The target is an NADPH-dependent oxidoreductase.

Target sequence: MNDLFQIMVSILKPTIEIYPFEALIMDSYVLVLAASSGKNLDLAHRFSESFTEKGMETQIVDLTTLHWPVYTSELDGDPEREPDTATLSDLILNSEALVICAPEYNGVMPPALNNTIAWLSVQSDDFRRLFNNRTVLLATHSGGGGAHCLMAMRHQFSFLGSNVIGRTMNLNKSKPFSQEKMDDLVGRVLE

Starting minibinder sequence: MSLRTQVLIDQARKNKDIIDKAPSPDSPEAIEAQLRVKKISVYVDNTKDIFTSDDLSALYEVLAS

Structure prediction before any mutation:
Amino acid sequence: MNDLFQIMVSILKPTIEIYPFEALIMDSYVLVLAASSGKNLDLAHRFSESFTEKGMETQIVDLTTLHWPVYTSELDGDPEREPDTATLSDLILNSEALVICAPEYNGVMPPALNNTIAWLSVQSDDFRRLFNNRTVLLATHSGGGGAHCLMAMRHQFSFLGSNVIGRTMNLNKSKPFSQEKMDDLVGRVLE
Amino acid sequence: MSLRTQVLIDQARKNKDIIDKAPSPDSPEAIEAQLRVKKISVYVDNTKDIFTSDDLSALYEVLAS
């Protein structure tokens, strides 16, 4: 291919190009999912600040703003009732890693997280497609102990094939926020 | 506001902040950020039908600022 042809293709390309949504997402970022809009959204922002200070961009998604219906098999494949999962699927697939910030609800993860995973897992024949071999960091800010939520989330992401980081951020009355621990966890994601 | 709209607004704001903090509008980082904002604008113009009118208003407000 000669230099003149390459110059002409470069000049013409911007005038005819239609960009898919995924081309607009930054190339390198950590996706931070908050499963409640209070303390765990605040925790998501604290993670984002630490990643940014270390030169890693983030995207934060508050799952409570999705308003997806409760997953049932009769809604699956109903074009009038099923949610549009494509944006969140693209964000997960293009991320370097996931950070999950979720409260403990009745000893498990909140419905906002569990329901989101349910809808995402049925979008293809490979229910692990979005999570397999993906680094996941788990965090909670809970009124109770938080250990049960962390165990439930570790089980679910490990079942989906994720590389779940062993250490977690568990904030509660007995375990206050530590910037040193935050920076250590962020460092583990970036290794 | 849809997640798609939220993501596009956040991307536009990040790139406009890069432009504002760059040493000059001709610096490499400012030129790259201007290109990214342009790509978002082109996408929105070509896909108006997938957005609500409220979402479009929010997008154009950010893109024009």
């Amino acid at each position: 291919m000669n230099d003149l042809f390459q110059i002409m293709v470069s000049i013409l390309k911007p005038t005819i190009e239609i960009y898919p949504f995924e081309a607009l997402i930054m190339d390198s970022y950590v996706l931070v999912l908050a499963a409640s809009s209070g303390k765990n959204l605040d925790l998501a922002h604290r993670f984002s600040e630490s990643f940014t200070e270390k030169g890693m961009e983030t995207q934060i998604v508050d799952l409570t703003t999705l308003h997806w219906p409760v997953y049932t098999s009769e809604l699956d494949g109903d074009p009038e009732r099923e949610p549009d999962t494509a944006t969140l699927s693209d964000l997960i697939l293009n991320s370097e890693a996931l950070v999950i910030c979720a409260p403990e609800y009745n000893g498990v993860m909140p419905p906002a997280l569990n329901n989101t995973i349910a809808w995402l897992s049925v979008q293809s024949d490979d229910f692990r497609r979005l999570f397999n071999n993906r680094t996941v960091l788990l965090a909670t800010h809970s009124g109770g102990g938080g250990a049960h939520c962390l165990m439930a989330m570790r089980h679910q992401f490990s079942f989906l094939g994720s590389n779940v980081i062993g250490r977690t951020m568990n904030l509660n009355k007995s375990k206050p926020f530590s910037q040193e621990k935050m920076d250590d966890l962020v460092g583990r994601v970036l290794e | 506001m849809s997640l798609r709209t939220q993501v596009l607004i956040d991307q536009a704001r990040k790139n406009k902040d890069i432009i504002d903090k760059a040493p000059s509008p001709d610096s490499p980082e400012a030129i790259e950020a201007q290109l990214r904002v342009k790509k978002i604008s082109v996408y929105v113009d070509n896909t108006k039908d997938i957005f609500t009118s409220d979402d479009l208003s929010a997008l154009y407000e950010v893109l024009a600022s």

All structures and effects reported here come from computational prediction rather than measurement.

## Round 1

The R4E, L8V, V42L, Y43R variant is built from the starting design, the initial template, and is predicted to bind far more weakly. In the template, binder R4, L8 and Y43 lie against target F21, the last two also reach target L24, and binder V42 meets target Y19. The variant has no reliable pose. New charges and a shortened leucine may suit this hydrophobic patch poorly.

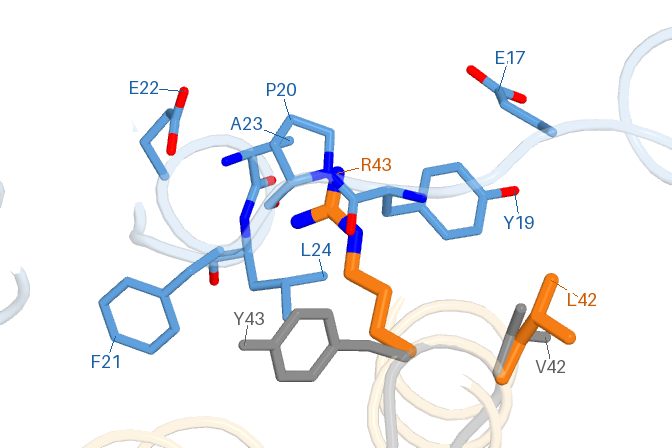
Y43R and V42L overlaid on the template's pose near target Y19, F21 and L24, with old side chains gray, new ones orange and target residues blue. Dashes in these pictures mark polar contacts in a single prediction; the text follows the consensus of the predictions, so the two can differ.

## Round 2

The set R4P, K39I, I40L underperforms the template in predicted binding. Binder P4 keeps target F21 and adds T87, binder I39 stays on target Y19, and binder L40 sits more fully against target L24. These contacts do not explain the loss, though proline may disturb the start of helix 1.

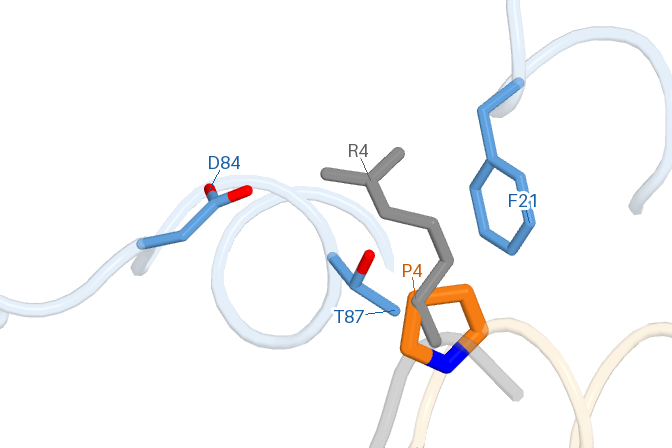
R4P beside target F21, D84 and T87.

## Round 3

Once R4L and Q11L are introduced, predicted binding tightens, and the variant becomes the template. Both helix 1 positions keep their partners, target F21 and M26 respectively, but now offer leucine, which probably suits these nonpolar side chains better than arginine or glutamine. Binder K14 gains target M26, while binder L8 loses target L24. Neither substitution can be credited alone.

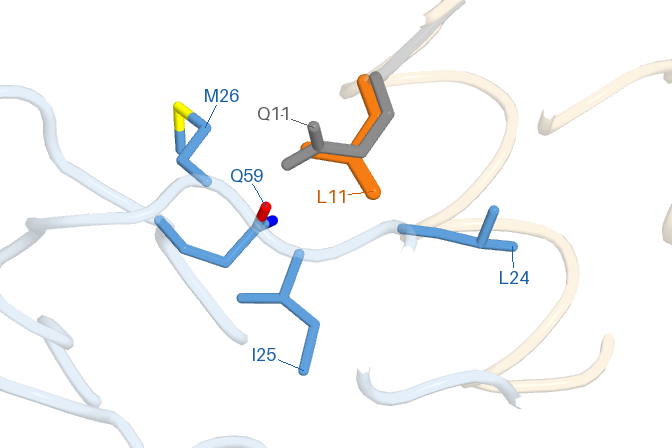
Q11L beside target L24, I25, M26 and Q59.

## Round 4

Of the template and the Q34R, T47N, T52S variant, neither is predicted to be clearly the better binder, so the template stays. These positions, two in helix 2 and one in a loop, make no lasting contact with the target before or after.

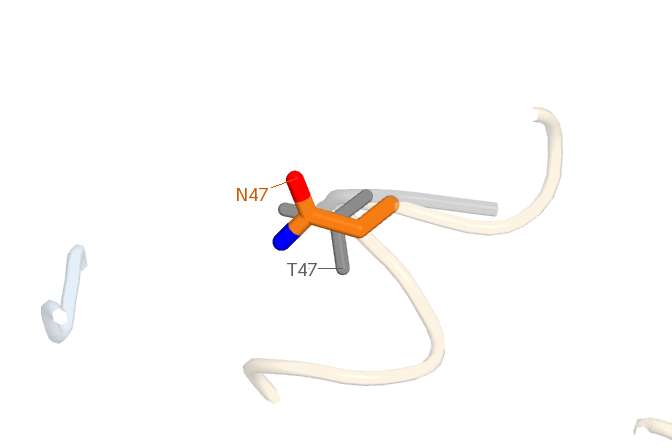
T47N, with no target residue near enough to show.

## Round 5

The L8M, L11R, K39Q, I40M variant is flagged as probably looser than the template in the model. The pose shifts: binder M8 leaves target F21 and only grazes L24, binder Q39 and V42 lose target Y19, and binder M40 makes no stable contact. Binder R11 lies against target I25 and M26 but brings charge to a nonpolar site. Thinner coverage of the two aromatic rings is a plausible cause.

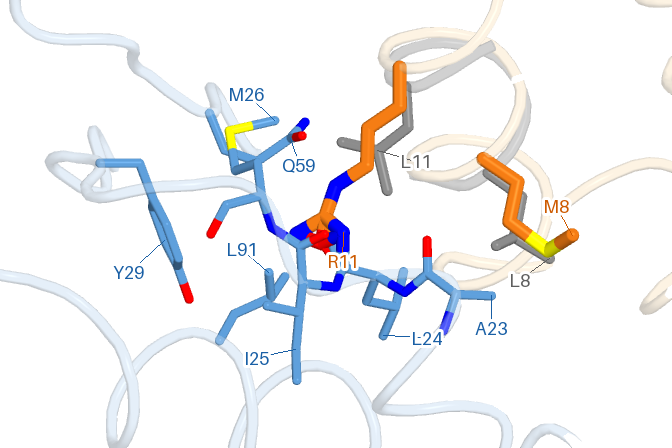
L11R and L8M near target L24, I25, M26 and L91.

## Round 6

Built from the template, the D17A, K21N, S41K, T47N variant is the stronger predicted binder and takes its place. None of these helical positions holds a contact with the target, before or after. Binder L11 newly reaches target I25, so the effect may be indirect, through how the helices sit.

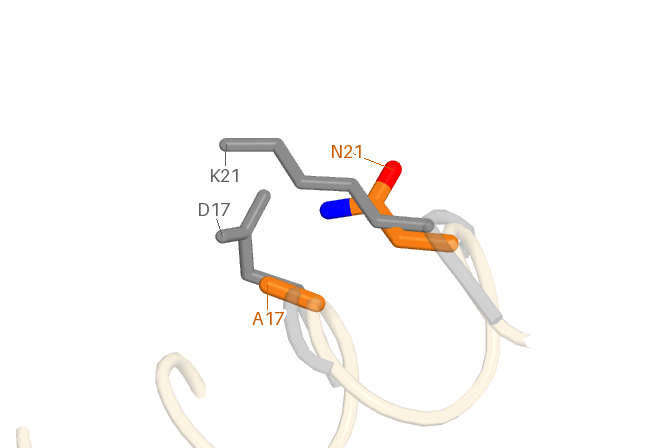
D17A and K21N, with no target residue near enough to show.

## Round 7

The pair L4M, D10N falls behind the template in predicted binding. Binder M4 still rests on target F21, but N10 lacks the hydrogen bond that binder D10 makes to target Q59, on a strand. Binder V7 loses target Q59 and binder L11 loses target I25. Binder E32 also approaches the like-charged target D27. Together these may outweigh a salt bridge gained between binder K14 and target E57.

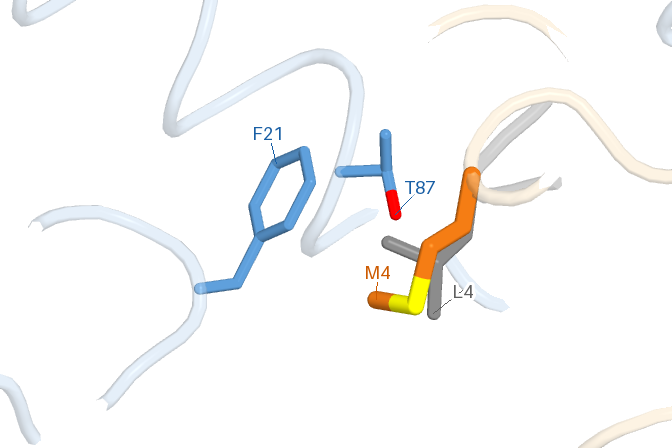
L4M beside target F21 and T87.

## Round 8

With D10E and K14T in place, predicted binding becomes much weaker. Binder E10 preserves the hydrogen bond to target Q59. Binder K14, however, bonds to the backbone of target T58, whereas T14 only brushes target M26 and E57. Threonine is probably too short to reach the strand, though the longer side chain at position 10 may also contribute.

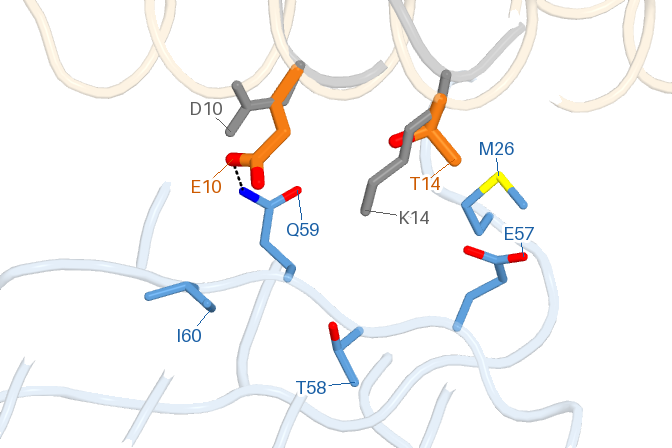
K14T and D10E near target M26, E57, T58 and Q59.

## Round 9

Between the template and the S2D, A12I, Q34R variant, the better predicted binder is the variant, which is carried forward. None of the three positions steadily touches the target in either design. Elsewhere, binder R36 gains target M26 and binder I40 gains target L24, while binder K38 gives up a salt bridge with target E17. Closer seating of helix 2 may account for the improvement.

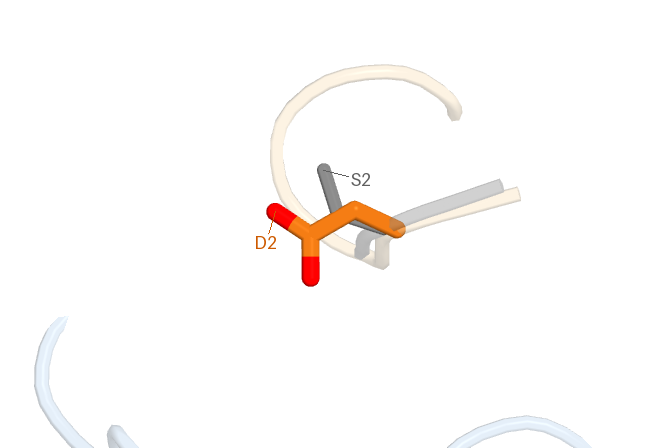
S2D, with no target residue near enough to show.

## Round 10

The L3R, Y43D variant is flagged as likely to be far looser than the template, and the model cannot place it with confidence. Binder L3 normally nestles among target V61, L66, T87 and L88, and binder Y43 covers target L24. Both substitutions put charge against largely nonpolar surface, where shedding water is probably costly.

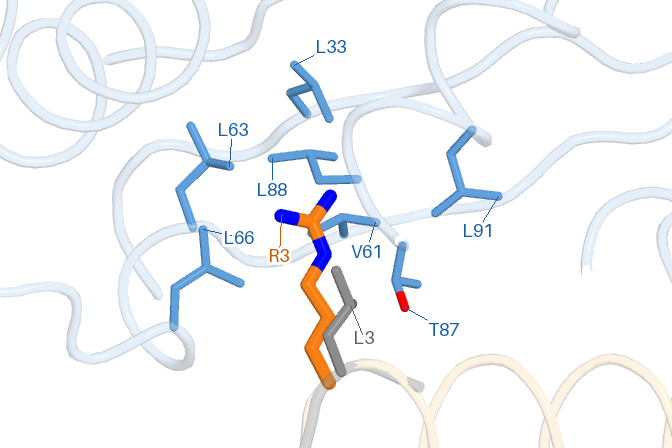
L3R overlaid on the template's pose among target V61, L66, T87 and L88.

## Round 11

The L4R, V7I, K39E variant, derived from the template, is a much weaker predicted binder. Binder R4 keeps target F21 but loses T87. Binder I7 retains target F21, Q59 and L91, and binder E39 adds a hydrogen bond to target Y19. Yet the pose moves, and binder L11, R36 and I40 lose target I25, M26 and L24 respectively, which may matter more than the new bond.

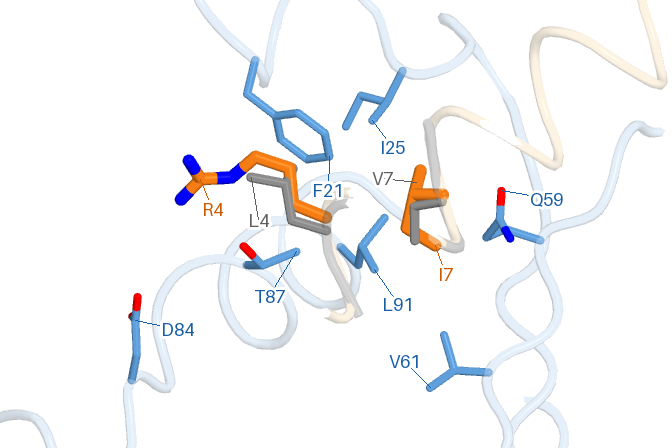
V7I and L4R near target F21, Q59, T87 and L91.

## Round 12

The pair L4R, N46L trails the template by a wide margin in predicted binding. Binder R4 stays on target F21 and trades T87 for a salt bridge with target D84. Binder position 46 loses a marginal contact with target E17, while binder R36 and V42 lose target M26 and Y19. Both sets that restore arginine at position 4 fare badly, suggesting that leucine fits better.

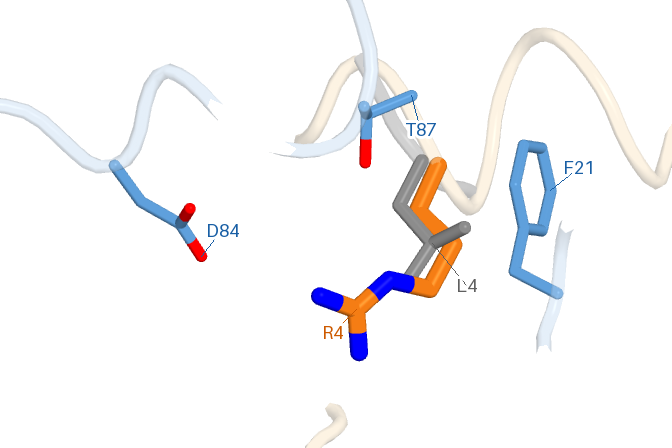
L4R beside target F21, D84 and T87.

## Round 13

Once L3E and K39E are introduced, predicted binding drops sharply and no dependable pose remains. Glutamates replace the binder leucine set against target V61, L66, T87 and L88 and the lysine lying along target Y19. With round 10, this suggests that position 3 accepts neither charge, although it never changes alone.

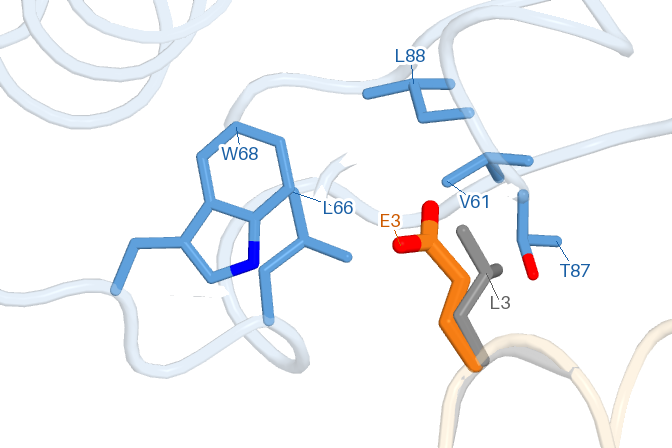
L3E overlaid on the template's pose near target V61, L66, T87 and L88.

## Round 14

Of the template and the Q6E, D10E, K39V variant, the template is by far the better predicted binder. Binder Q6 has no regular partner, but D10 bonds to target Q59 and K39 lies on target Y19. The variant's placement is uncertain, so its contacts cannot explain the result. Valine may lack the reach of lysine's long carbon chain.

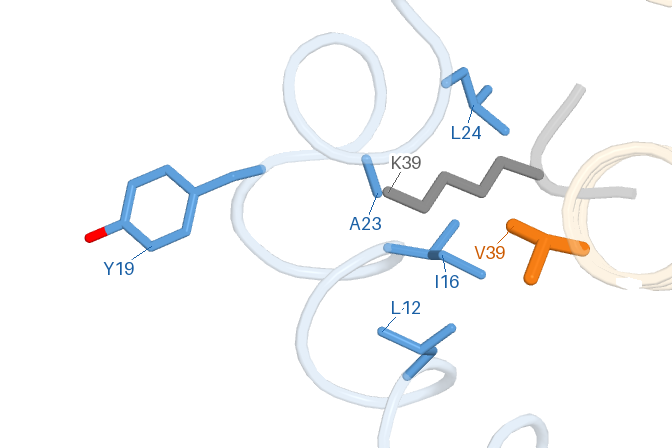
K39V near target Y19, A23 and L24.

## Round 15

The R36Y, K39M, V42F, Y43M variant is flagged as probably much looser in the model, with no trustworthy pose. It rebuilds the face of helix 2, where binder R36 meets target L24 and M26, binder K39 and V42 flank target Y19, and binder Y43 covers target L24. The replacements are all largely hydrophobic, so shape may matter as much as nonpolar character.

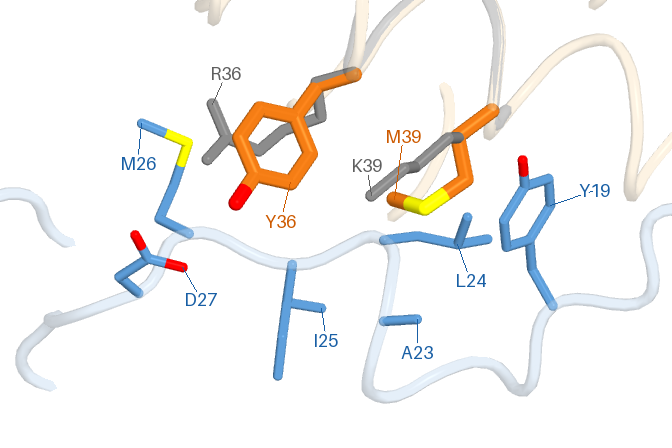
R36Y and K39M overlaid on the template's pose near target Y19, L24 and M26.

## Round 16

Made from the template, the I9V, K14S, K39I, Y43K variant is predicted to bind far less well and has no settled pose. Binder I9 has no steady target partner, but the other substitutions replace the side chains that meet the target's T58 backbone, Y19 and L24. Disturbing both helices at once may leave too little to hold the binder.

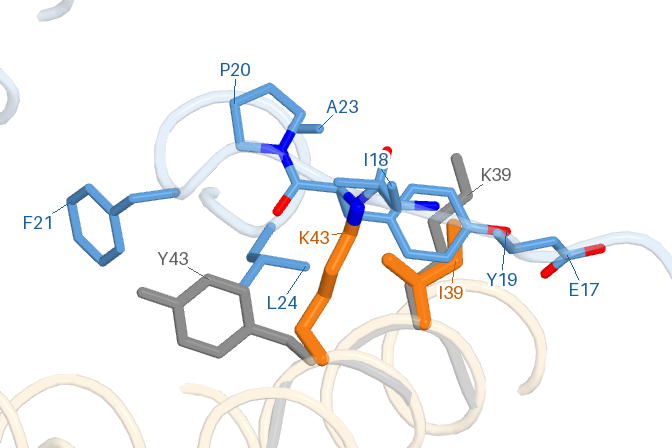
Y43K and K39I overlaid on the template's pose near target Y19, F21 and L24.

## Round 17

The set D10M, K14Q, K39R, I40V greatly underperforms the template in predicted binding. Binder M10 swaps the hydrogen bond for packing against target Q59 and I60. Binder Q14 bonds to both the target's T58 backbone and Q59, and binder R39 stays on target Y19. Binder V40 only skims target L24, and binder V7 loses target Q59. With new contacts also forming elsewhere, the size of the loss is unexplained.

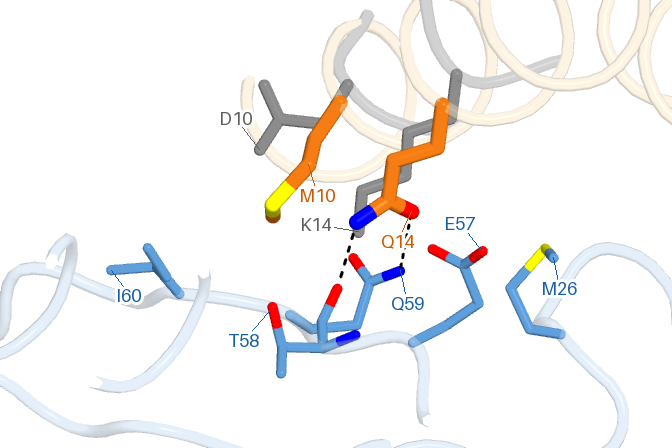
K14Q and D10M near target T58, Q59 and I60.

## Final design

The best design is the round 9 template, which carries S2D, R4L, Q11L, A12I, D17A, K21N, Q34R, S41K and T47N. It has a confidently modelled interface and is predicted to bind far better than the starting design.

Final sequence: MDLLTQVLIDLIRKNKAIIDNAPSPDSPEAIEARLRVKKIKVYVDNNKDIFTSDDLSALYEVLAS

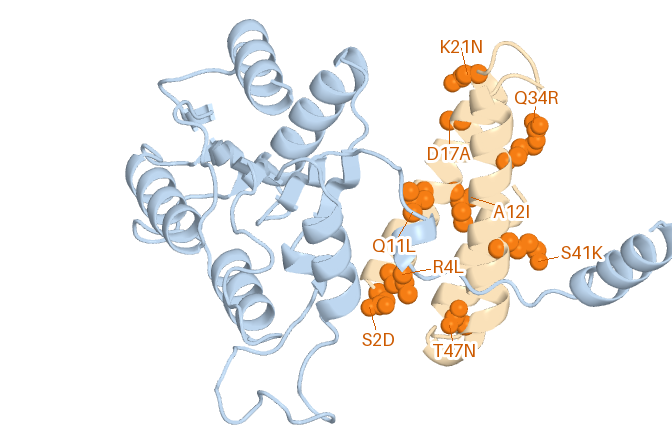
The final complex, with the target pale blue, the binder pale orange and side chains that differ from the start as orange spheres.

## What the predictions favor

On helix 1, the predictions favor an aliphatic face. Binder L3 sits among target V61, L66, T87 and L88, binder L4, V7 and L8 gather around target F21, and binder L11 covers target I25 and M26. Beside this face, aspartate at binder position 10 and lysine at 14 hydrogen-bond to target Q59 and the T58 backbone.

On helix 2, they favor long side chains at binder R36 and K39, whose carbon chains can lie along target M26 and Y19. Binder V42 adds compact nonpolar contact with target Y19, and binder I40 and Y43 supply bulk against target L24. Substitutions outside the interface can also help, apparently by adjusting these contacts.

The predictions disfavor charge at binder positions 3, 4, 11 and 43, short side chains at 14, and every set that replaces D10 or K39. An extra hydrogen bond or salt bridge does not rescue variants that lose nonpolar packing. Because substitutions always come in groups, each single-position preference remains an inference.